Side-chain swaps in a nanobody against the neuropilin-1 MAM domain

Target, the MAM domain of Xenopus laevis neuropilin-1: HSDLDCKFGWGSQKTVCNWQHDISSDLKWAVLNSKTGPVQDHTGDGNFIYSEADERHEGRAARLMSPVVSSSRSAHCLTFWYHMDGSHVGTLSIKLKYEMEEDFDQTLWTVSGNQGDQWKEARVVLHKTMKQYQVIVEGTVGKGSAGGIAVDDIIIANHISPSQCRA

Starting nanobody binder, numbered sequentially along the chain: QWQLVESGGGLVQAGGSLRLSCTASGRISTLILAGWYRQTAGNEREWVAYIDVDGNTKYADSVKGRFTISRDNAKNTVYLQMNSLKPEDTAVYYCAASSQYYGYDFENYDFDSWGQGTPVTVSS

This is the structural model for those sequences.
């Protein structure tokens, strides 16, 4: 399994695995269990990360950073599930932070606003590159106080080709 | 899966203006990269303009100053405002977009989806 895989534990065993919270960001993803969030429609009884809408912090972000990924000779398929229900849910983005580029993140995939009361699967291609990078899971707080962003089951799916990942 | 639908083409006199629209249909994430291309009979498609999710734009030299690409992320729609049109701008215009950034050069980008094309004719 990849160093990037994380299902965030289960029950009282809360973890972000090999990922790290970005201490420089204004907000922090919380690890919640299935009893406190919208989990029953996806897989089961695990934990997930959550960023709540908060009108006092509109535009601020929580950032979870992967281990450093060395240069890649092949593309990979990053899969995850997300839930974004609410009128003031913000923006979820997957970005690459290149190791040597301190003030630039490349956005790979993003979605904003209410996506309905359902978990959705995302598949994001991690393209070939000679540069070292970290994958960033970023939740930006929307205006208002209703809703939030949940993310679960981050997996590098080695069985999904890059072309299947794009499909 | 998702599809792109272009509109806004037609016949216009030289010096006139047209606004092309391209909307992504279906359940998709916000478009990360979108562009306009054009093609005349017997030639390869040529790049016209591109816009990324942050609003950064680039233009081919032949249209710089006359064409403006823009986007409405809430509608997953990309626009091409074409001003000061010339007979040389006559072509079928295609939009192309991706819901992800794949690390390609924008001039040779392998987009996820292409529209069907909308004809533009500029009469002299």
């Amino acid at each position: 399994h990849s160093d990037l895989d994380c299902k965030f534990g289960w029950g009282s065993q809360k973890t972000v695995c090999n990922w790290q919270h970005d201490i420089s960001s204004d907000l922090k993803w919380a690890v919640l269990n299935s009893k406190t969030g919208p989990v029953q429609d996806h897989t089961g009884d695990g934990n997930f990360i959550y960023s709540e809408a908060d009108e006092r912090h509109e535009g601020r972000a929580a950032r979870l950073m992967s281990p450093v990924v060395s240069s890649s000779r092949s593309a990979h398929c990053l899969t995850f599930w997300y839930h974004m229900d609410g009128s003031h849910v913000g923006t979820l983005s997957i970005k690459l932070k290149y190791e040597m580029e301190e003030d630039f993140d490349q956005t790979l995939w993003t979605v904003s606003g209410n996506q309905g009361d359902q978990w959705k699967e995302a598949r994001v291609v991690l393209h070939k590159t000679m540069k070292q990078y970290q994958v960033i899971v970023e939740g930006t707080v929307g205006k208002g106080s209703a809703g939030g962003i949940a993310v679960d089951d981050i997996i590098i799916a080695n069985h999904i080709s890059p072309s299947q990942c794009r499909a | 899966q998702w599809q792109l639908v272009e509109s806004g083409g037609g016949l216009v006199q030289a010096g006139g203006s047209l606004r092309l629209s391209c909307t992504a249909s279906g359940r998709i994430s916000t478009l990360i990269l979108a562009g306009w291309y054009r093609q005349t009979a017997g030639n390869e498609r040529e790049w016209v303009a591109y816009i990324d999710v942050d609003g950064n734009t680039k233009y081919a030299d032949s249209v710089k100053g006359r064409f403006t690409i823009s986007r409405d992320n809430a509608k997953n729609t990309v626009y091409l405002q074409m001003n000061s049109l010339k007979p040389e701008d006559t072509a079928v215009y295609y939009c192309a977009a991706s819901s992800q950034y794949y690390g390609y050069d924008f001039e040779n980008y392998d987009f996820d989806s292409w529209g069907q094309g909308t004809p533009v004719t500029v009469s002299s």

All structures and effects on binding described here are computed predictions, not measurements.

1. Problem: How does the starting binder fare with p.Gln100Val/p.Gly103Asn in CDR3? Solution: Predicted binding is greatly reduced, so the start remains the running best. Binder Gln100 packs against target Trp109 and Val124 and hydrogen-bonds to the target backbone at Arg123 and Val125. Valine has no side-chain amide, which may explain why no reliable pose emerges, although the other swap could contribute.

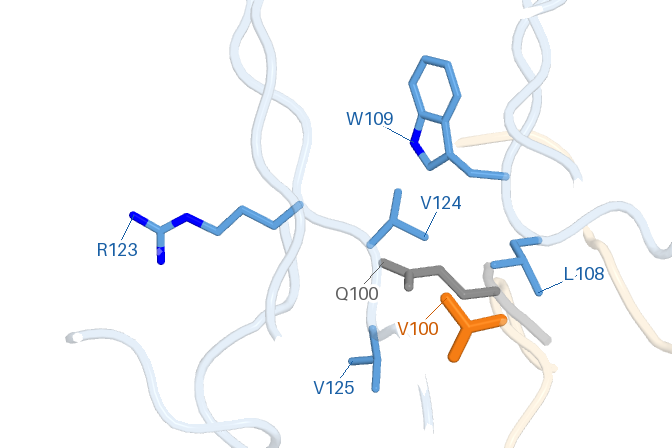
The p.Gln100Val swap near target Trp109, Arg123, Val124 and Val125, with the old side chain gray, the new one orange and target residues blue. In every panel, a dashed line is a polar contact in that particular model; a bond that most other predictions lack is treated as absent in the text.

2. Problem: What follows from p.Thr30Gln/p.Tyr101Gly/p.Gly103Asn, spanning CDR1 and CDR3? Solution: The candidate is far inferior by the score and cannot be placed confidently. Binder Thr30 originally rests on target Thr110, and binder Tyr101 on target Gln106, Leu108 and His127. Glycine removes the ring and may loosen the loop, but no single swap can be blamed.

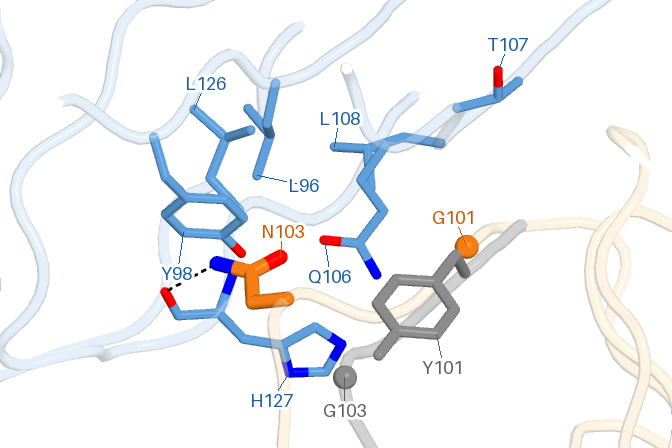
The p.Tyr101Gly/p.Gly103Asn swaps near target Gln106, Leu108 and His127.

3. Problem: What does p.Ser29Gln/p.Val53Gln/p.Tyr101Phe/p.Tyr102Phe do? Solution: It is expected to hurt severely, leaving the binding mode uncertain. Both CDR3 tyrosines keep their rings but lose their hydroxyls, while binder Val53, which sits against target Thr107 from CDR2, becomes longer and polar. Any of the swaps could matter.

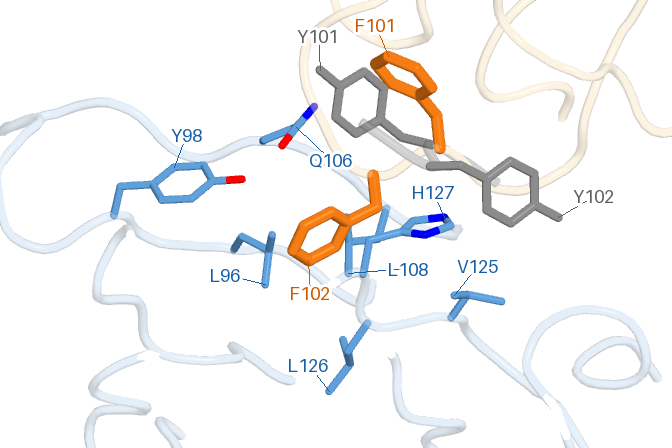
The p.Tyr101Phe/p.Tyr102Phe swaps beside target Gln106, Leu108, Val125 and His127.

4. Problem: Does p.Ile32Leu/p.Tyr101Val/p.Asn108Gly help or hurt? Solution: Predicted binding drops sharply, and no dependable complex emerges. Binder Ile32 originally fits against target Leu108, Trp109 and Thr110, while binder Asn108 has no steady partner. Leucine's different branching or a more flexible CDR3 might disturb the fit.

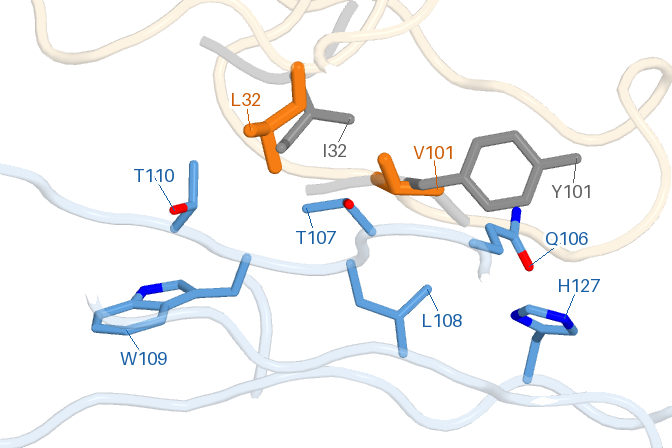
The p.Ile32Leu/p.Tyr101Val swaps along target Gln106 to Thr110.

5. Problem: What about p.Tyr101Val alone? Solution: It is inferior by the score. Valine keeps the packing and backbone hydrogen bond with target Leu108 but no longer reaches target Gln106 or His127. Binder Ile32 and Gln100 also lose some packing, which new hydrogen bonds elsewhere apparently fail to offset.

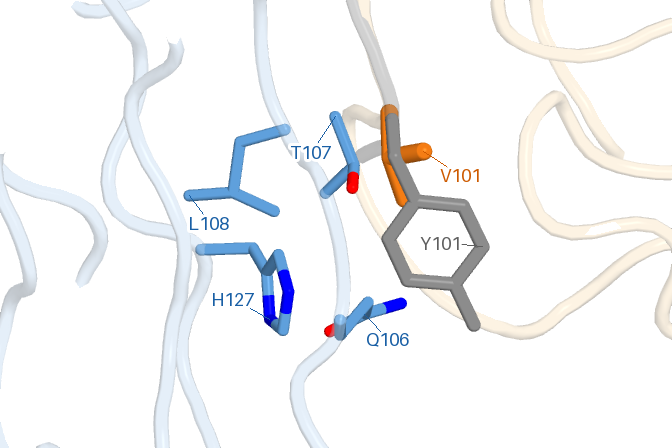
The p.Tyr101Val swap beside target Gln106, Leu108 and His127.

6. Problem: How does p.Ser29Thr/p.Tyr101Ser/p.Tyr102Asp/p.Asp110Trp compare with the running best? Solution: It is far inferior by the score, with no trustworthy pose. The swaps remove the binder's Asp110 carboxylate, which forms a salt bridge with target Arg166, and both rings, including the one covering target Val125 and Arg166. Losing charge pairing and packing together is a plausible cause.

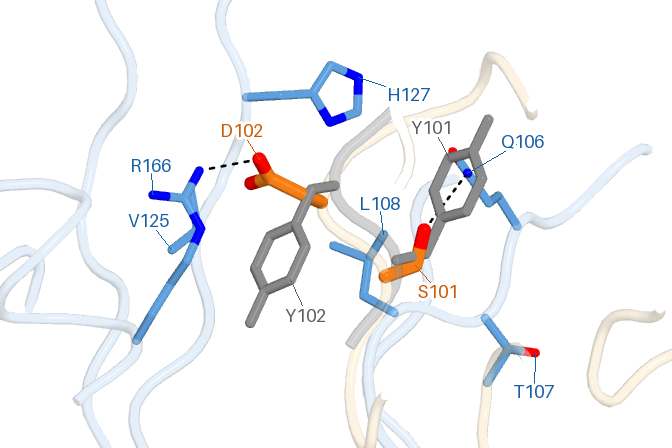
The p.Tyr101Ser/p.Tyr102Asp swaps near target Leu108, Val125 and Arg166.

7. Problem: What is the effect of p.Ser29Lys/p.Thr30Gln/p.Phe111Trp? Solution: Predicted binding is reduced. Binder Lys29 gains packing against target Val111, binder Gln30 still meets target Thr110, and the tryptophan only grazes target Arg166, as phenylalanine does. Binder Ile32 loses target Leu108, but with other contacts gained, the cause is unclear.

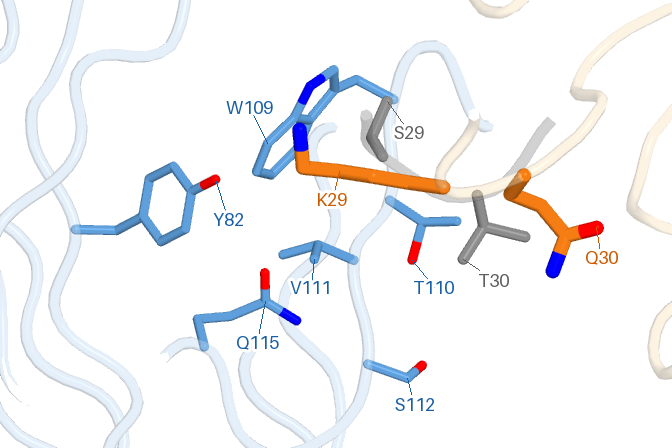
The p.Ser29Lys/p.Thr30Gln swaps near target Thr110 and Val111.

8. Problem: How does p.Ala34Val/p.Val53Ile/p.Tyr102Arg fare? Solution: Predicted binding is improved, and this candidate becomes the running best. Binder Arg102 trades ring packing for hydrogen bonds to the backbone of target Pro162 and Cys165, despite the nearby positive charge of target Arg166. Binder Ile53 stays against target Thr107, whose backbone now bonds to binder Asp54, while binder Val34 makes no steady contact. The new bonds may help, but no swap is isolated.

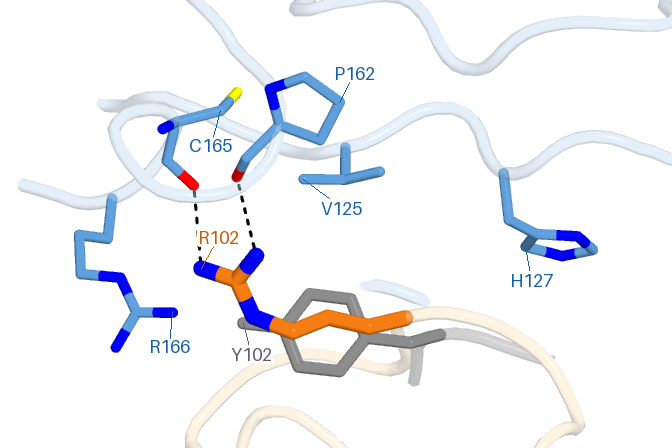
The p.Tyr102Arg swap near target Pro162, Cys165 and Arg166.

9. Problem: What does p.Asn56Arg in CDR2 do? Solution: Predicted binding is essentially unchanged, and the swap is not kept. Where asparagine only brushes target Phe104, the longer arginine lies against it and hydrogen-bonds to target Gln106 and the backbone of target Asp105. These added contacts bring no clear benefit here.

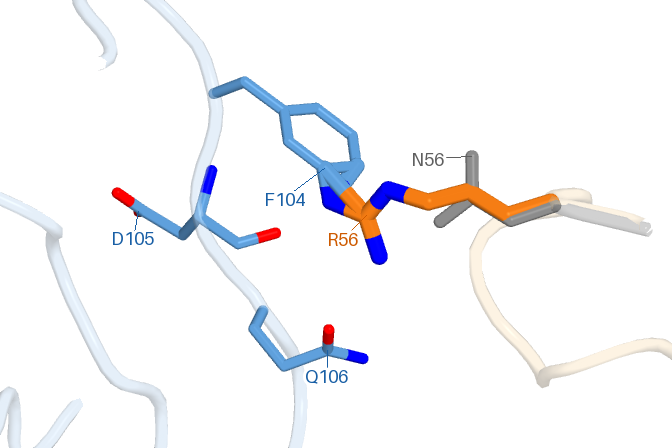
The p.Asn56Arg swap beside target Phe104, Asp105 and Gln106.

10. Problem: What happens with p.Ile53Val/p.Asn56Arg/p.Tyr101Val/p.Arg102Tyr? Solution: The combination is expected to hurt. Binder Arg56 meets target Phe104, and binder Tyr102 exchanges arginine's hydrogen bonds for packing against target Val125 and Arg166. Binder Val101 holds target Leu108 but misses target Gln106 and His127, a possible cost shared with candidate 5.

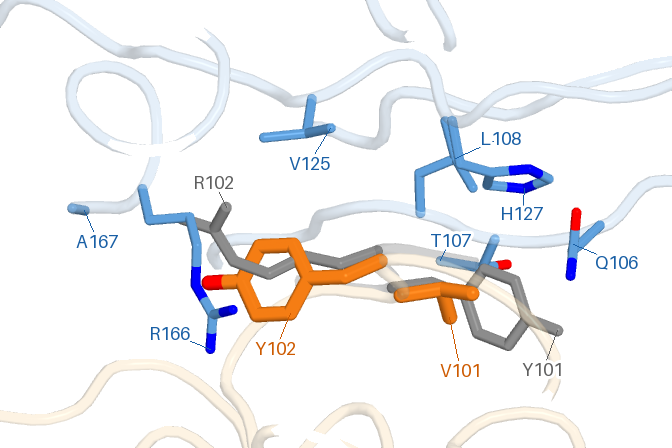
The p.Tyr101Val/p.Arg102Tyr swaps near target Leu108, Val125, His127 and Arg166.

11. Problem: What does p.Arg102Trp do on its own? Solution: Predicted binding is greatly reduced, and the binder has no convincing placement. The arginine it replaces reaches the backbone of target Pro162 and Cys165. Since tyrosine is accommodated here without those bonds, tryptophan's bulk or shape is the likelier problem.

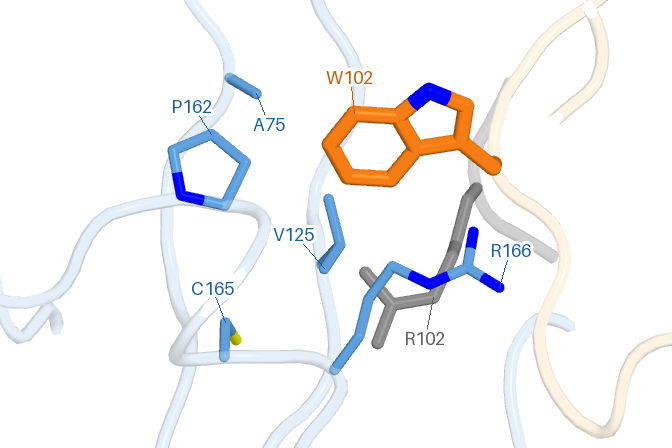
The p.Arg102Trp swap near target Val125, Pro162, Cys165 and Arg166.

12. Problem: How does p.Ile53Val/p.Arg102Tyr/p.Tyr104Glu compare? Solution: It is about level by the score, so candidate 8 remains the running best. Binder Tyr102 again covers target Val125 and Arg166, and binder Asp110 engages that arginine more fully. Binder Glu104 gives up tyrosine's packing against target His127 and just skims target Lys131. Gains and losses seem to cancel.

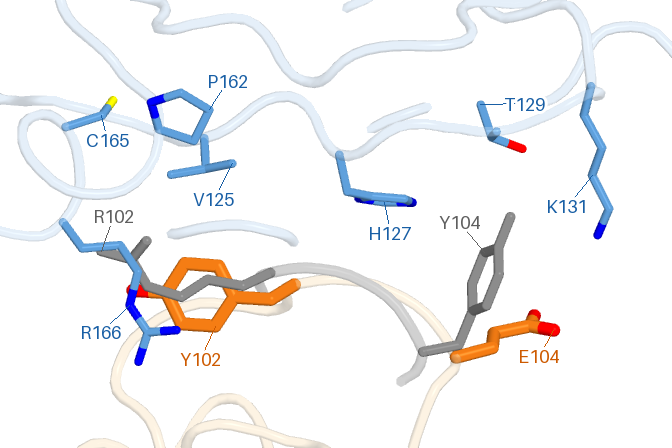
The p.Arg102Tyr/p.Tyr104Glu swaps near target Val125, His127, Lys131 and Arg166.

13. Problem: What results from p.Ile53Val/p.Asn56Arg/p.Arg102Tyr/p.Tyr104Glu? Solution: This candidate is superior by the score and becomes the running best. It differs from candidate 12 only by binder Arg56, which lies against target Phe104 and bonds to the backbone of target Asp105. Arginine's reach and hydrogen-bond donors appear useful, though candidate 9 shows that the benefit depends on the surrounding sequence.

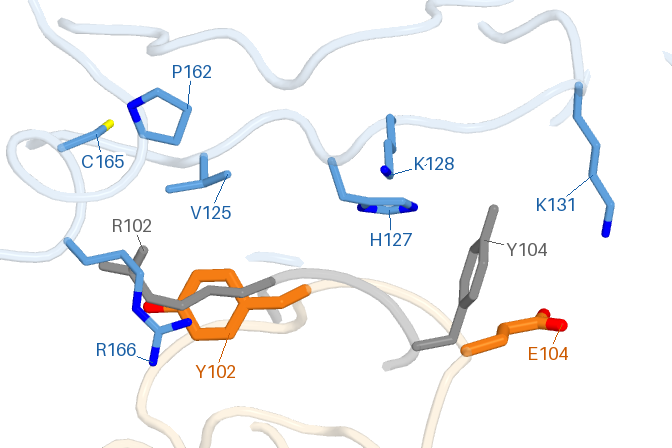
The p.Arg102Tyr/p.Tyr104Glu swaps with target Val125, His127, Lys128 and Arg166.

14. Problem: Does p.Asp54Tyr/p.Arg56Leu/p.Gln100Trp/p.Tyr101Ser help or hurt? Solution: It is expected to hurt greatly, and no reliable pose is found. Binder Asp54, Arg56 and Gln100 hydrogen-bond to the target at Thr107, Asp105 and the Arg123 to Val125 stretch, respectively. More hydrophobic replacements probably cannot reproduce that network, and the binder's Tyr101 ring is lost too.

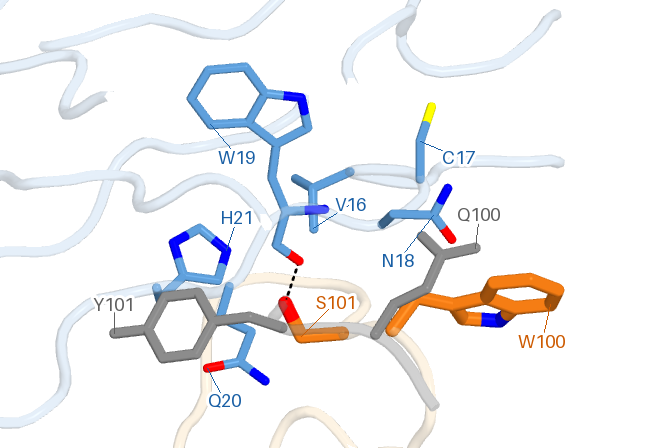
The p.Gln100Trp/p.Tyr101Ser swaps, with the old binder laid onto the new pose, near target Val16 to His21.

15. Problem: What is expected of p.Ile32Leu/p.Tyr102Ser/p.Gly103Asp? Solution: Predicted binding falls steeply, leaving the pose in doubt. Serine is probably too small to cover target Val125 and Arg166, aspartate adds charge near target His127, and leucine reshapes a side chain facing target Leu108 to Thr110. Their effects cannot be separated.

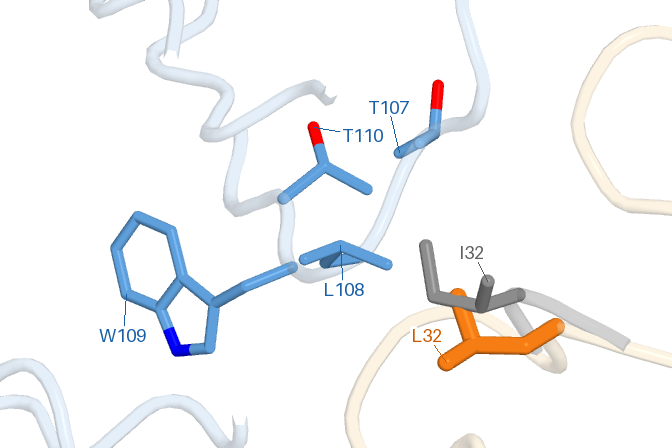
The p.Ile32Leu swap beside target Leu108, Trp109 and Thr110.

16. Problem: How does p.Tyr101Val/p.Gly103Ser fare? Solution: Predicted binding is about the same, so neither swap is kept. Binder Val101 loses target Gln106 but this time reaches target His127 as well as Leu108, while the serine, like glycine, hardly touches the target. Binder Glu104 gains packing against target His127 and a hydrogen bond to target Thr129, perhaps compensating for the missing ring.

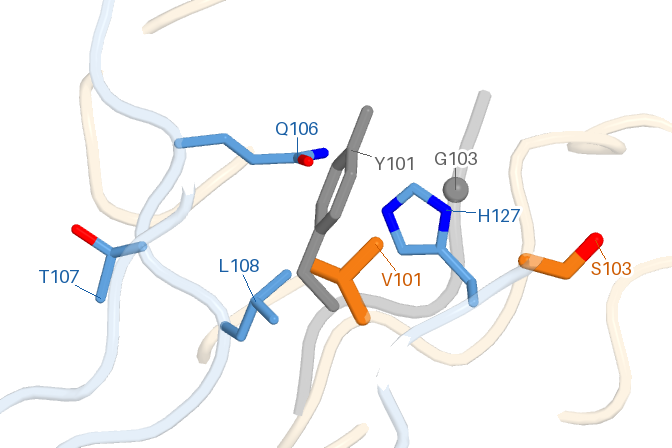
The p.Tyr101Val/p.Gly103Ser swaps near target Leu108 and His127.

17. Problem: What does p.Leu33Val/p.Tyr101Val do? Solution: The pair is expected to help and joins the running best. Binder Val101 packs against target Leu108 and His127, though without the backbone hydrogen bond, and binder Glu104 again engages target His127 and Thr129. Binder Ile32 shifts off target Trp109 and Thr110. Comparison with candidate 16 suggests a role for binder Val33 in CDR1, presumably indirect because it has no steady target contact.

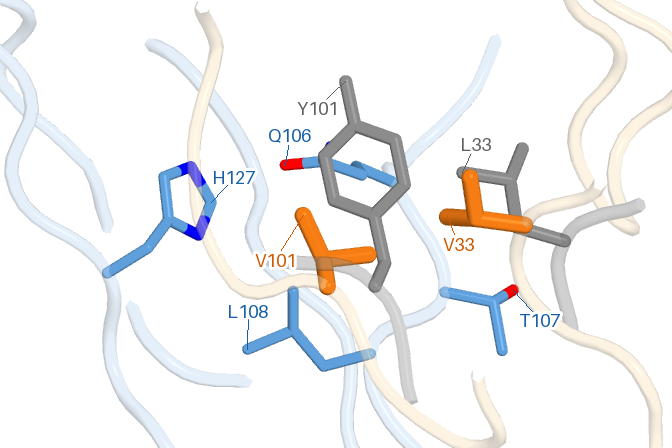
The p.Leu33Val/p.Tyr101Val swaps with target Gln106, Leu108 and His127.

18. Problem: What follows from p.Ile32Leu/p.Asp110Thr? Solution: The candidate is far inferior by the score. Leucine preserves packing against target Thr107 and Leu108, but neutral threonine loses both the salt bridge and the backbone hydrogen bond with target Arg166. That loss is a likely cause, although every candidate carrying binder Leu32 fares badly, so both swaps may matter.

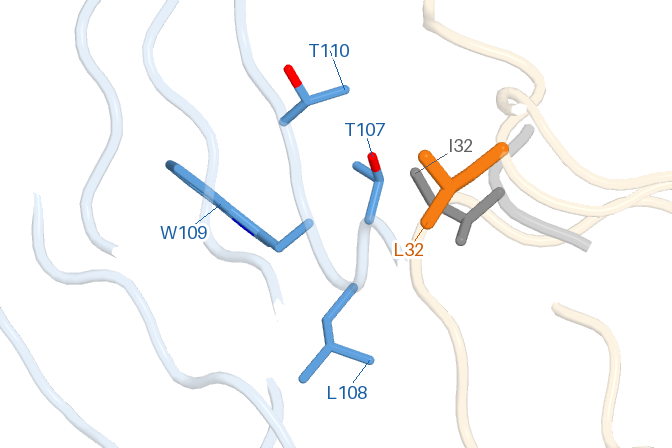
The p.Ile32Leu swap near target Thr107 and Leu108.

19. Problem: How does p.Val53Tyr in CDR2 compare? Solution: Predicted binding is slightly improved, and the swap is kept. Tyrosine retains valine's contact with target Thr107 and extends to target Thr110. Its ring probably covers a little more of this strand.

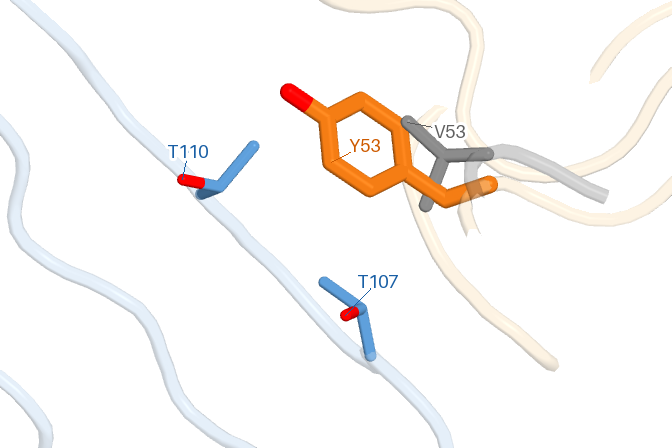
The p.Val53Tyr swap beside target Thr107 and Thr110.

Candidate 19 is the overall best, with predicted binding greatly improved over the start. It carries p.Leu33Val/p.Ala34Val/p.Val53Tyr/p.Asn56Arg/p.Tyr101Val/p.Tyr104Glu.

Final sequence: QWQLVESGGGLVQAGGSLRLSCTASGRISTLIVVGWYRQTAGNEREWVAYIDYDGRTKYADSVKGRFTISRDNAKNTVYLQMNSLKPEDTAVYYCAASSQVYGEDFENYDFDSWGQGTPVTVSS

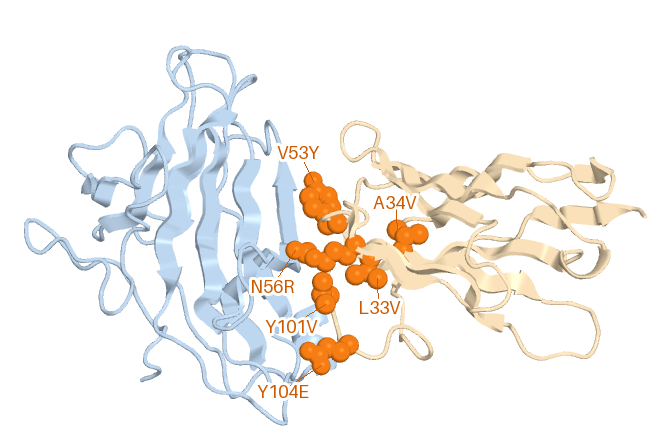
The whole final complex, with the target pale blue, the binder pale orange and side chains that differ from the start as orange spheres.

The predictions favor a binder that covers the target's Phe104 to Thr110 and Arg123 to Val125 strands and pairs charges with its Arg166. In CDR3, this means the binder's Gln100 amide facing the target backbone, its Tyr102 ring over target Val125 and Arg166 (arginine is also accommodated), and its acidic Asp110 and Asp112 beside target Arg166. Compact binder Val101 suits target Leu108 and His127 when accompanied by binder Glu104 and Val33, but is disfavored alone.

Along the first strand, the predictions favor binder Thr30 and aromatic Tyr53 against target Thr110, binder Asp54 hydrogen-bonding to target Thr107, and, depending on context, the long binder Arg56 against target Phe104. They disfavor tryptophan at binder position 102. Judged only from combined swaps, they also disfavor replacing binder Gln100 or Asp110, introducing binder Leu32, and putting very small or short polar side chains at binder positions 101 and 102.